The target is the anaerobic benzoate catabolism transcriptional regulator.

Target sequence: MAKDQKTDPRAASGADRHIGARIRALRLETGTSQEALAAAIGVSFQQVQKYEKGVNRVAASTLMEIARALGVGVEALYPRESKTGSREIWLDDPQAQDIGAVMGKLNAEGRRLLLQIARSLAADEKLRIKDRK

Starting antibody Fv, numbered sequentially along each chain: VH: DVQLQESGPSLVKPSQTLSLTCSVTGDSVTNRGWSWIRKFPGNRLEYMGYVLKDGKTGYNPSLKSRISITRDTSKNQYYLDLNSVTTEDTATYYCANVLPSYWGQGTLVTVSA VL: DIVLTQSPATLSVTPGNSVSLSCRASQSIFEKLHWYQQKSHESPRLLIKFASDLESGIPSRFSGSGSGTDFTLSINSVETEDFGMYFCQQFLEDPLTFGGGTKLEIK

The two are predicted to dock like this:
Amino acid sequence: MAKDQKTDPRAASGADRHIGARIRALRLETGTSQEALAAAIGVSFQQVQKYEKGVNRVAASTLMEIARALGVGVEALYPRESKTGSREIWLDDPQAQDIGAVMGKLNAEGRRLLLQIARSLAADEKLRIKDRK
Amino acid sequence: DVQLQESGPSLVKPSQTLSLTCSVTGDSVTNRGWSWIRKFPGNRLEYMGYVLKDGKTGYNPSLKSRISITRDTSKNQYYLDLNSVTTEDTATYYCANVLPSYWGQGTLVTVSA
Amino acid sequence: DIVLTQSPATLSVTPGNSVSLSCRASQSIFEKLHWYQQKSHESPRLLIKFASDLESGIPSRFSGSGSGTDFTLSINSVETEDFGMYFCQQFLEDPLTFGGGTKLEIK
């Protein structure tokens, strides 16, 4: 959970730094000067520098103007955060891969018994991963 | 797709100007920013500078009195001019875009008498 | 200028083992760091963007972590095709700068 819900509405956050990094990267990739971006979105060149450093929060309407000026979709300005899913946890964990190999050596009854054992272990609260959101 | 190819002399004498050309295919030279980057003997990379779509340049301060990056839209090329070279300018020179993801193959330039 | 210090300068590894390469910035660059690979007789290749975002087409055994001043490139189970030079690059401010590189070589 966030450390405190009563943050200064104008305070920069980790998301602002991620967005700023992407603004700068896309601006450089498109070959757009800071002055040209500033002119296109109606702000000072110093304000573009602050956006790129993540010092100031960028309003949603300004993000859309930046995206339009750089010729990208607004989604390109946000960090990629939805890459964690059940698939990647399962496929990338070495212990999960080892269990998969063991299951490959078992017949259907053996697999069923292995699952019963696994479910029994998961039912023990001392052995479960703690909720960390 | 976008391809970059360096060309120019492989040997330059001290005090002369090193002039290199990057030929761009697959995109217009004015649709992106472009850069020059060099790799010294010993594998150290140096970002030399760039030119943006509107013609604005950014040069490494260590080179700013000696470096010029220009473009020619009709030939779809951009150029490096490095004045007053010394043996310390011996390197492999790459053309690239600004946050480089497209690189030329590189050209070795030796500065010696 | 922002100085990026990479260590070790050379890292010898037997294929199949895992390695970590360090890049340290002289001031906070937040996440404005990319990683590059350069194999012998090839041009550099972009591996990782924004310290941790794997570039499309790069094998998942590569990963990046860190922010601020301390960054790590990790290679899980090194393959023979991974040997070569690795460079970090900052884009917080001009001039854009590279680290001194780490040479990854076969043990």

However plausible they seem, the structures and binding effects described here are computed predictions, and none has been measured.

## Heavy-chain Lys53Ser

What happens when Lys53Ser puts a short, polar side chain into heavy-chain CDR-H2? The predicted effect is negative, and the starting design remains the running best.

The lysine hydrogen-bonds to the backbone of target Thr30 and lies against Thr30 and Gly31. Serine keeps a backbone-to-backbone hydrogen bond with target Gly31 and adds another bond to that backbone, but it no longer reaches Thr30. The new bond apparently does not repay the loss.

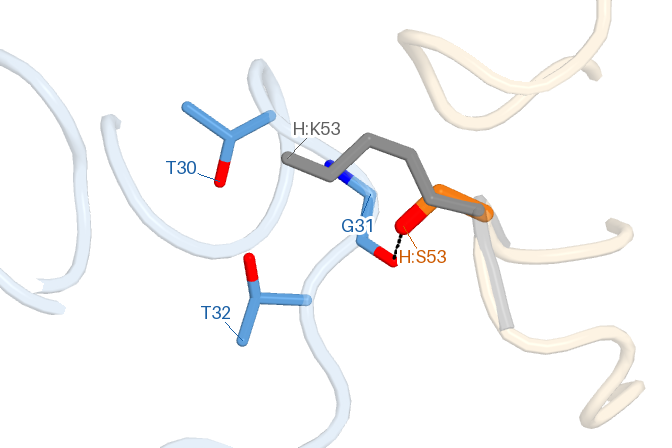
Heavy-chain Lys53Ser, with the earlier binder laid onto the new pose, the old side chain in gray, the new one in orange, and target Thr30, Gly31 and Thr32 in blue. Each close-up shows one of several predicted models, with close polar atoms joined by dashes; only those that persist from model to model count as bonds in the text.

## Heavy-chain Leu52Asp

Can the neighbouring heavy-chain position take a charge, through Leu52Asp? This substitution has a negative predicted effect and is dropped.

Leucine rests on Gly31 and Ser33 in a target loop, whereas aspartate touches only Gly31. Heavy-chain Asp54 loses its hydrogen bond to target Ser33, heavy-chain Lys56 loses contact with the same serine, and heavy-chain Lys53 trades its packing on target Thr30 for Thr32. The leucine may therefore help hold its neighbours against this loop.

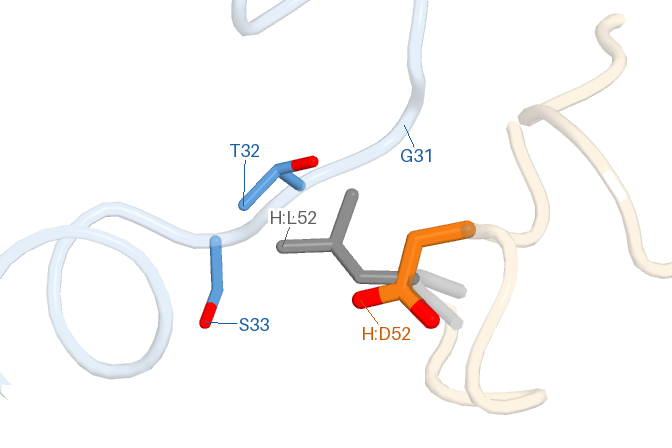
Heavy-chain Leu52Asp beside target Gly31, Thr32 and Ser33.

## Heavy-chain Leu99Val

How does a smaller hydrophobic residue fare in heavy-chain CDR-H3, with Leu99Val? The predicted effect is roughly neutral, so the running best keeps its leucine.

Leucine spans Ala25, Leu28 and Glu29 on a target helix, and valine, one carbon smaller, reaches only Glu29. The contacts do not explain why giving up that packing costs so little here.

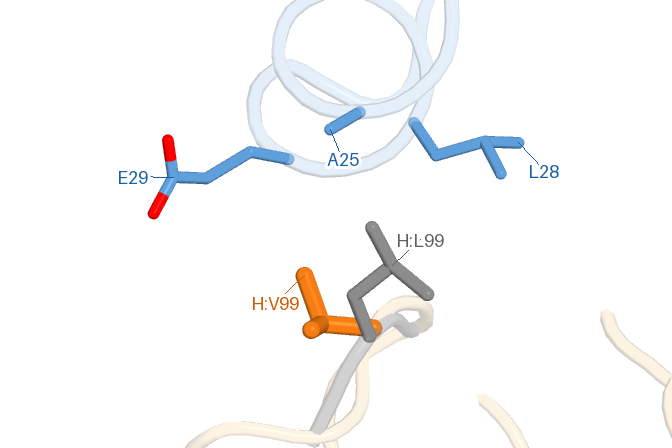
Heavy-chain Leu99Val with target Ala25, Leu28 and Glu29.

## Heavy-chain Leu52His

What does a polar ring do in CDR-H2, introduced by heavy-chain Leu52His? Its predicted effect is negative, and the candidate is set aside.

Histidine retains leucine's contacts with target Gly31 and Ser33, adds Thr32, and hydrogen-bonds to the Gly31 backbone. More contacts need not make a better design. Perhaps the flat ring fits less comfortably, or pays more for shedding water, but the contacts alone do not settle it.

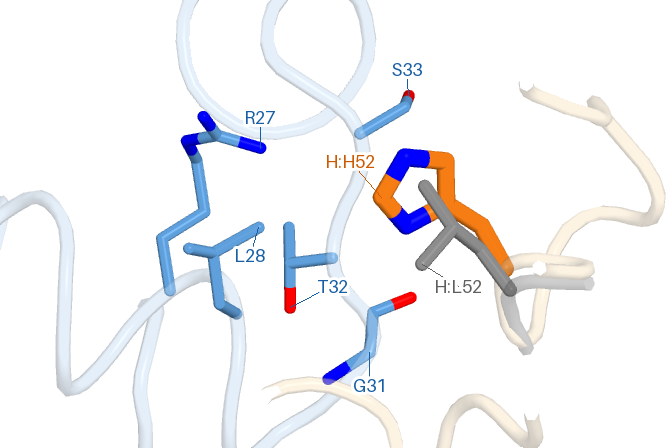
Heavy-chain Leu52His among target Arg27, Leu28, Gly31, Thr32 and Ser33.

## Heavy-chain Leu52Ile

What if only the branching changes, as in heavy-chain Leu52Ile? Here too the predicted effect is negative, and leucine stays.

Isoleucine touches target Gly31 and Ser33 just as leucine does. However, heavy-chain Asp54 loses its hydrogen bond to Ser33, and heavy-chain Lys56 comes away from target Ser33 and Glu35. Taken with aspartate and histidine, this suggests that leucine's particular shape matters, beyond its being hydrophobic.

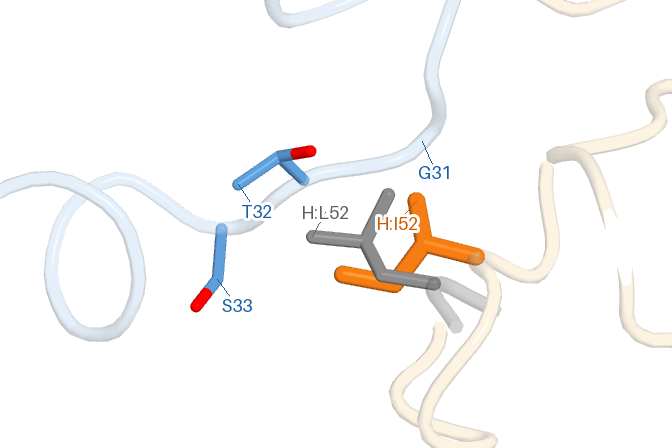
Heavy-chain Leu52Ile next to target Gly31, Thr32 and Ser33.

## Light-chain Leu92Tyr

How does light-chain CDR-L3 respond to an aromatic residue, through Leu92Tyr? The predicted effect is positive, and this candidate becomes the running best.

Leucine contributes only a hydrogen bond from its backbone to target Arg24. Tyrosine preserves that bond and also reaches target Lys53, lying against it and forming a hydrogen bond. A ring tipped with a hydroxyl suits both the carbon chain and the amino group of a lysine, which probably accounts for the gain.

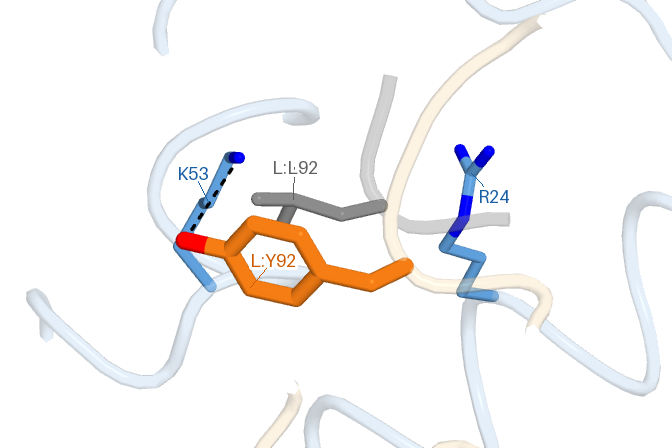
Light-chain Leu92Tyr with target Arg24 and Lys53.

## Heavy-chain Leu99Tyr

With light-chain Tyr92 carried forward, what does the same exchange do in CDR-H3, as heavy-chain Leu99Tyr? A strongly negative predicted effect rules it out.

Leucine fits against target Ala25, Leu28 and Glu29, but the tyrosine candidate cannot be placed reliably on the target, so its contacts are unknown. The ring may be too bulky for the space beside the helix.

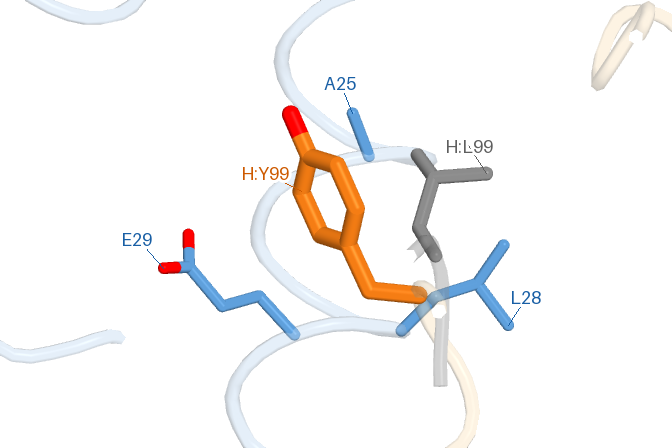
Heavy-chain Leu99Tyr near target Ala25, Leu28 and Glu29.

## Heavy-chain Leu99Val alongside light-chain Tyr92

How does heavy-chain Leu99Val behave now that the running best has changed? This time the predicted effect is strongly negative, and leucine is retained.

Valine again keeps target Glu29 while giving up Ala25 and Leu28. Now the light chain also loses packing, between its Glu31 and target Ala21 and between its Lys32 and target Arg24. Leucine's intermediate size may help seat both chains in this design, since smaller and larger residues each fare badly. A substitution tolerated in one background can be costly in another.

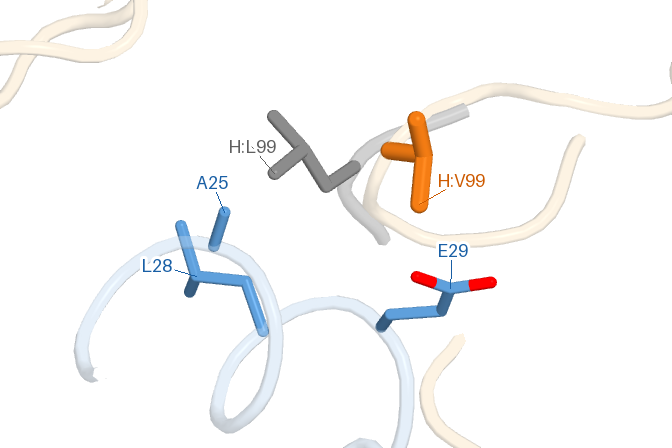
Heavy-chain Leu99Val facing target Ala25, Leu28 and Glu29.

## Light-chain Phe91Asp

What follows when light-chain Phe91Asp exchanges a CDR-L3 ring for an acid? The predicted effect is negative by a wide margin, leaving the running best unchanged.

Phenylalanine lies against target Arg24 and Ala25. Aspartate keeps the backbone hydrogen bond to Arg24, but loses the packing and brings a negative charge close to target Glu29. The binder shifts, forming new contacts that include a salt bridge from heavy-chain Lys56 to target Glu35, while heavy-chain Leu99 leaves target Ala25 and Leu28. Lost packing and charge repulsion likely outweigh the gains.

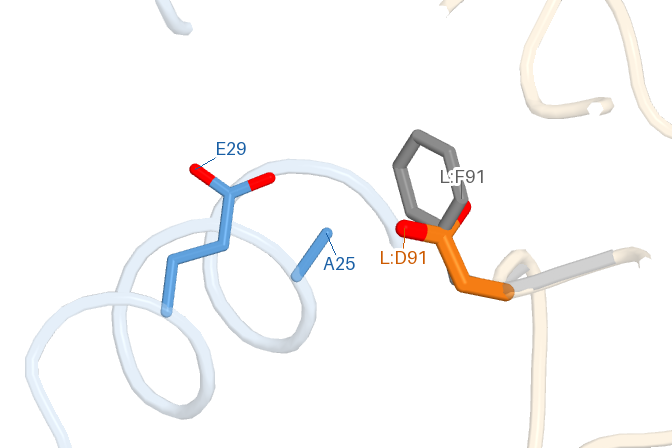
Light-chain Phe91Asp with target Ala25 and Glu29, the earlier binder overlaid on the new pose.

## Light-chain Phe30Arg

Does a basic residue suit light-chain CDR-L1, introduced by Phe30Arg? This candidate's predicted effect is negative, so phenylalanine stays.

Both side chains lie against target Arg17, but the new one places a positive charge beside another. An aromatic ring can sit against an arginine without that repulsion, which plausibly explains the preference.

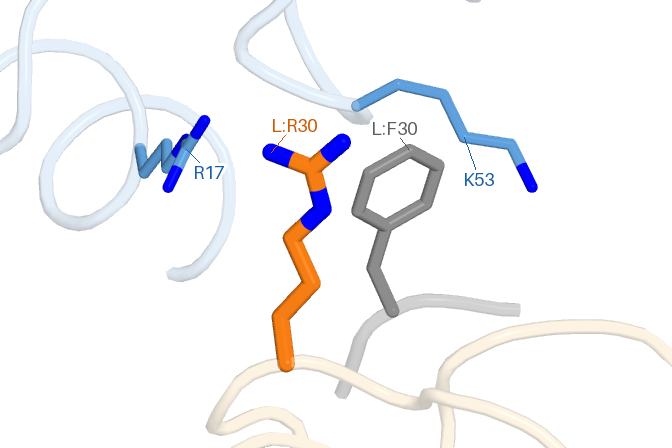
Light-chain Phe30Arg with target Arg17 and Lys53.

## Light-chain Phe91Met

Can a flexible hydrophobic side chain stand in for a ring, as in light-chain Phe91Met? The substitution is rejected, with a strongly negative predicted effect.

Methionine touches target Leu28 in place of Arg24 and Ala25, and the backbone hydrogen bond to Arg24 disappears. The pose moves, and although some contacts form, heavy-chain Leu99 leaves target Ala25 and Leu28, and light-chain Lys32 approaches the like charge of target Arg22. Since both an acid and a hydrophobic replacement do poorly, the ring itself seems important.

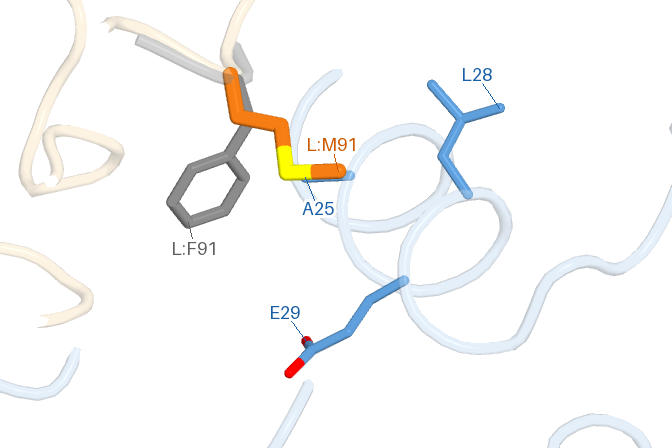
Light-chain Phe91Met with target Ala25, Leu28 and Glu29, the earlier binder superimposed on the new pose.

## Heavy-chain Leu52Ile alongside light-chain Tyr92

What does heavy-chain Leu52Ile do in the present running best? Its predicted effect is now strongly negative, and it is not kept.

As before, isoleucine holds on to target Gly31 and Ser33, while heavy-chain Asp54 and Lys56 lose their hold on the target. The repeated pattern supports a role for leucine in positioning CDR-H2, though it does not explain the larger penalty.

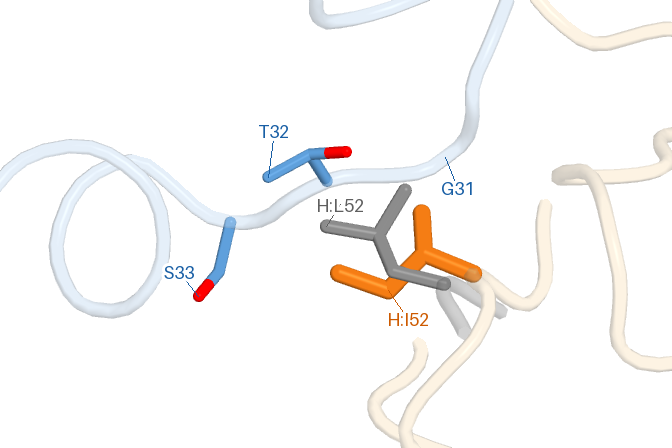
Heavy-chain Leu52Ile against target Gly31, Thr32 and Ser33.

## Light-chain Glu31Asp

What comes of shortening a CDR-L1 acid by one carbon, through light-chain Glu31Asp? A positive predicted effect makes this the running best, carrying light-chain Asp31 and Tyr92.

Aspartate keeps the salt bridge to target Arg22 and the packing on His18, but gives up glutamate's hydrogen bond to His18 and its contact with Ala21. The binder resettles, bringing heavy-chain Tyr50 onto target Leu28 and light-chain Phe30 onto target Gly14 and His18. Meanwhile light-chain Lys32 leaves target Arg24 and Glu52, and heavy-chain Lys53 stops packing against target Thr30. The benefit may come from the new pose as a whole, since the aspartate itself touches less.

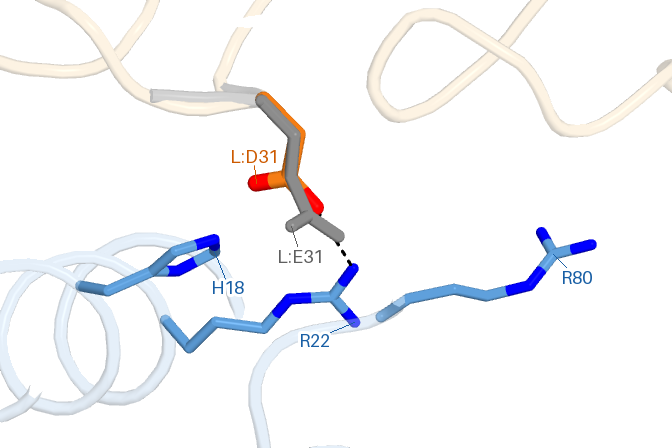
Light-chain Glu31Asp with target His18, Arg22 and Arg80, the earlier binder laid over the new pose.

## Light-chain Leu96Phe

What does extra bulk in CDR-L3 bring, with light-chain Leu96Phe? The predicted effect is about neutral, and the running best stands.

Leucine only grazes target Arg24, whereas phenylalanine settles against Arg24 and Leu28. Heavy-chain Leu52 also gains target Leu28, but heavy-chain Leu99 loses it, and light-chain Phe91 loses its backbone hydrogen bond to target Arg24. The gains and losses appear to cancel.

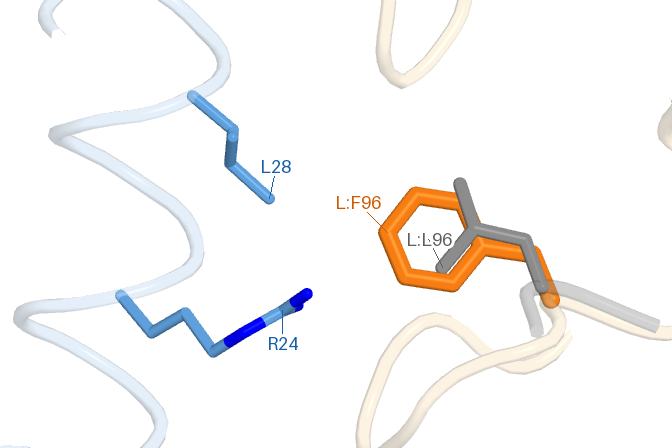
Light-chain Leu96Phe beside target Arg24 and Leu28.

## Light-chain Lys32Ile

What happens when light-chain Lys32Ile makes a charged CDR-L1 position hydrophobic? The predicted effect is positive, and the substitution joins the running best.

In the shifted pose, the lysine hydrogen-bonds to target His18 and lies against Ala21 and Arg22, close to the arginine's positive charge. Isoleucine gives up the hydrogen bonding but keeps the packing without the repulsion, a likely source of the gain. Light-chain Asp31 also gains a hydrogen bond to target His18, light-chain Lys49 forms a salt bridge with target Glu29, and heavy-chain Leu52 reaches target Leu28. In exchange, heavy-chain Leu99 leaves target Ala25 and Leu28, and light-chain Phe30 leaves target Gly14.

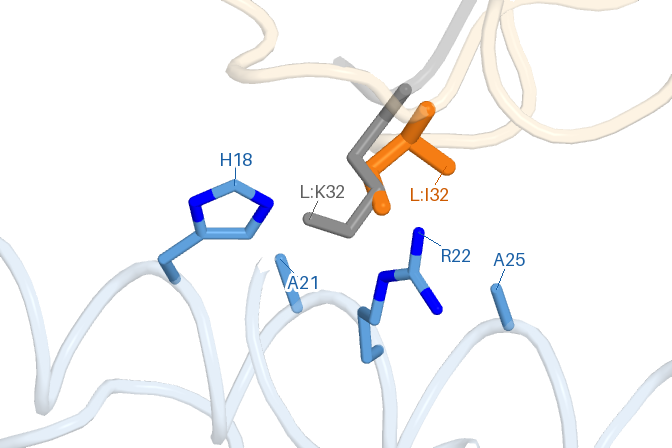
Light-chain Lys32Ile among target His18, Ala21, Arg22 and Ala25.

## What the predictions favor

The best design overall combines light-chain Glu31Asp, Lys32Ile and Leu92Tyr with the original heavy chain. Their joint predicted effect is strongly positive relative to the start, and the interface is modelled with confidence.

Final sequence: VH: DVQLQESGPSLVKPSQTLSLTCSVTGDSVTNRGWSWIRKFPGNRLEYMGYVLKDGKTGYNPSLKSRISITRDTSKNQYYLDLNSVTTEDTATYYCANVLPSYWGQGTLVTVSA VL: DIVLTQSPATLSVTPGNSVSLSCRASQSIFDILHWYQQKSHESPRLLIKFASDLESGIPSRFSGSGSGTDFTLSINSVETEDFGMYFCQQFYEDPLTFGGGTKLEIK

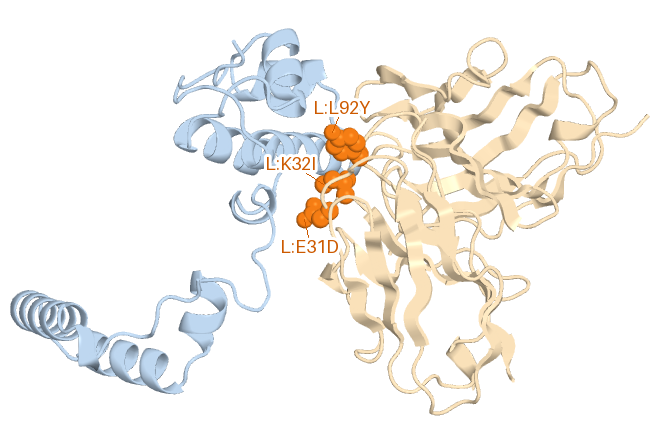
The whole final complex, with the target in pale blue, the binder in pale orange and the substituted side chains as orange spheres.

Along the target helix from Arg17 to Glu29, the predictions favor hydrophobic packing bordered by complementary charges. The light chain supplies rings at Phe30, Phe50, Phe91 and Tyr92, plus the uncharged Ile32. In the final pose, Tyr92 rests on target Ala21 and no longer contacts target Lys53. Light-chain Asp31, Asp53 and Asp94 pair with target Arg22, Arg80 and Arg24 respectively, and light-chain Lys49 pairs with target Glu29.

On the heavy chain, Tyr50, Leu52 and Val98 gather around target Leu28, while Lys53, Asp54 and Lys56 hold the target from Gly31 to Glu35. The predictions favor keeping leucine at heavy-chain positions 52 and 99 and the long lysine at 53. They disfavor positive charges beside target Arg17 or Arg22, loss of the light-chain Phe91 ring, and even conservative substitutions that loosen CDR-H2 from target Ser33.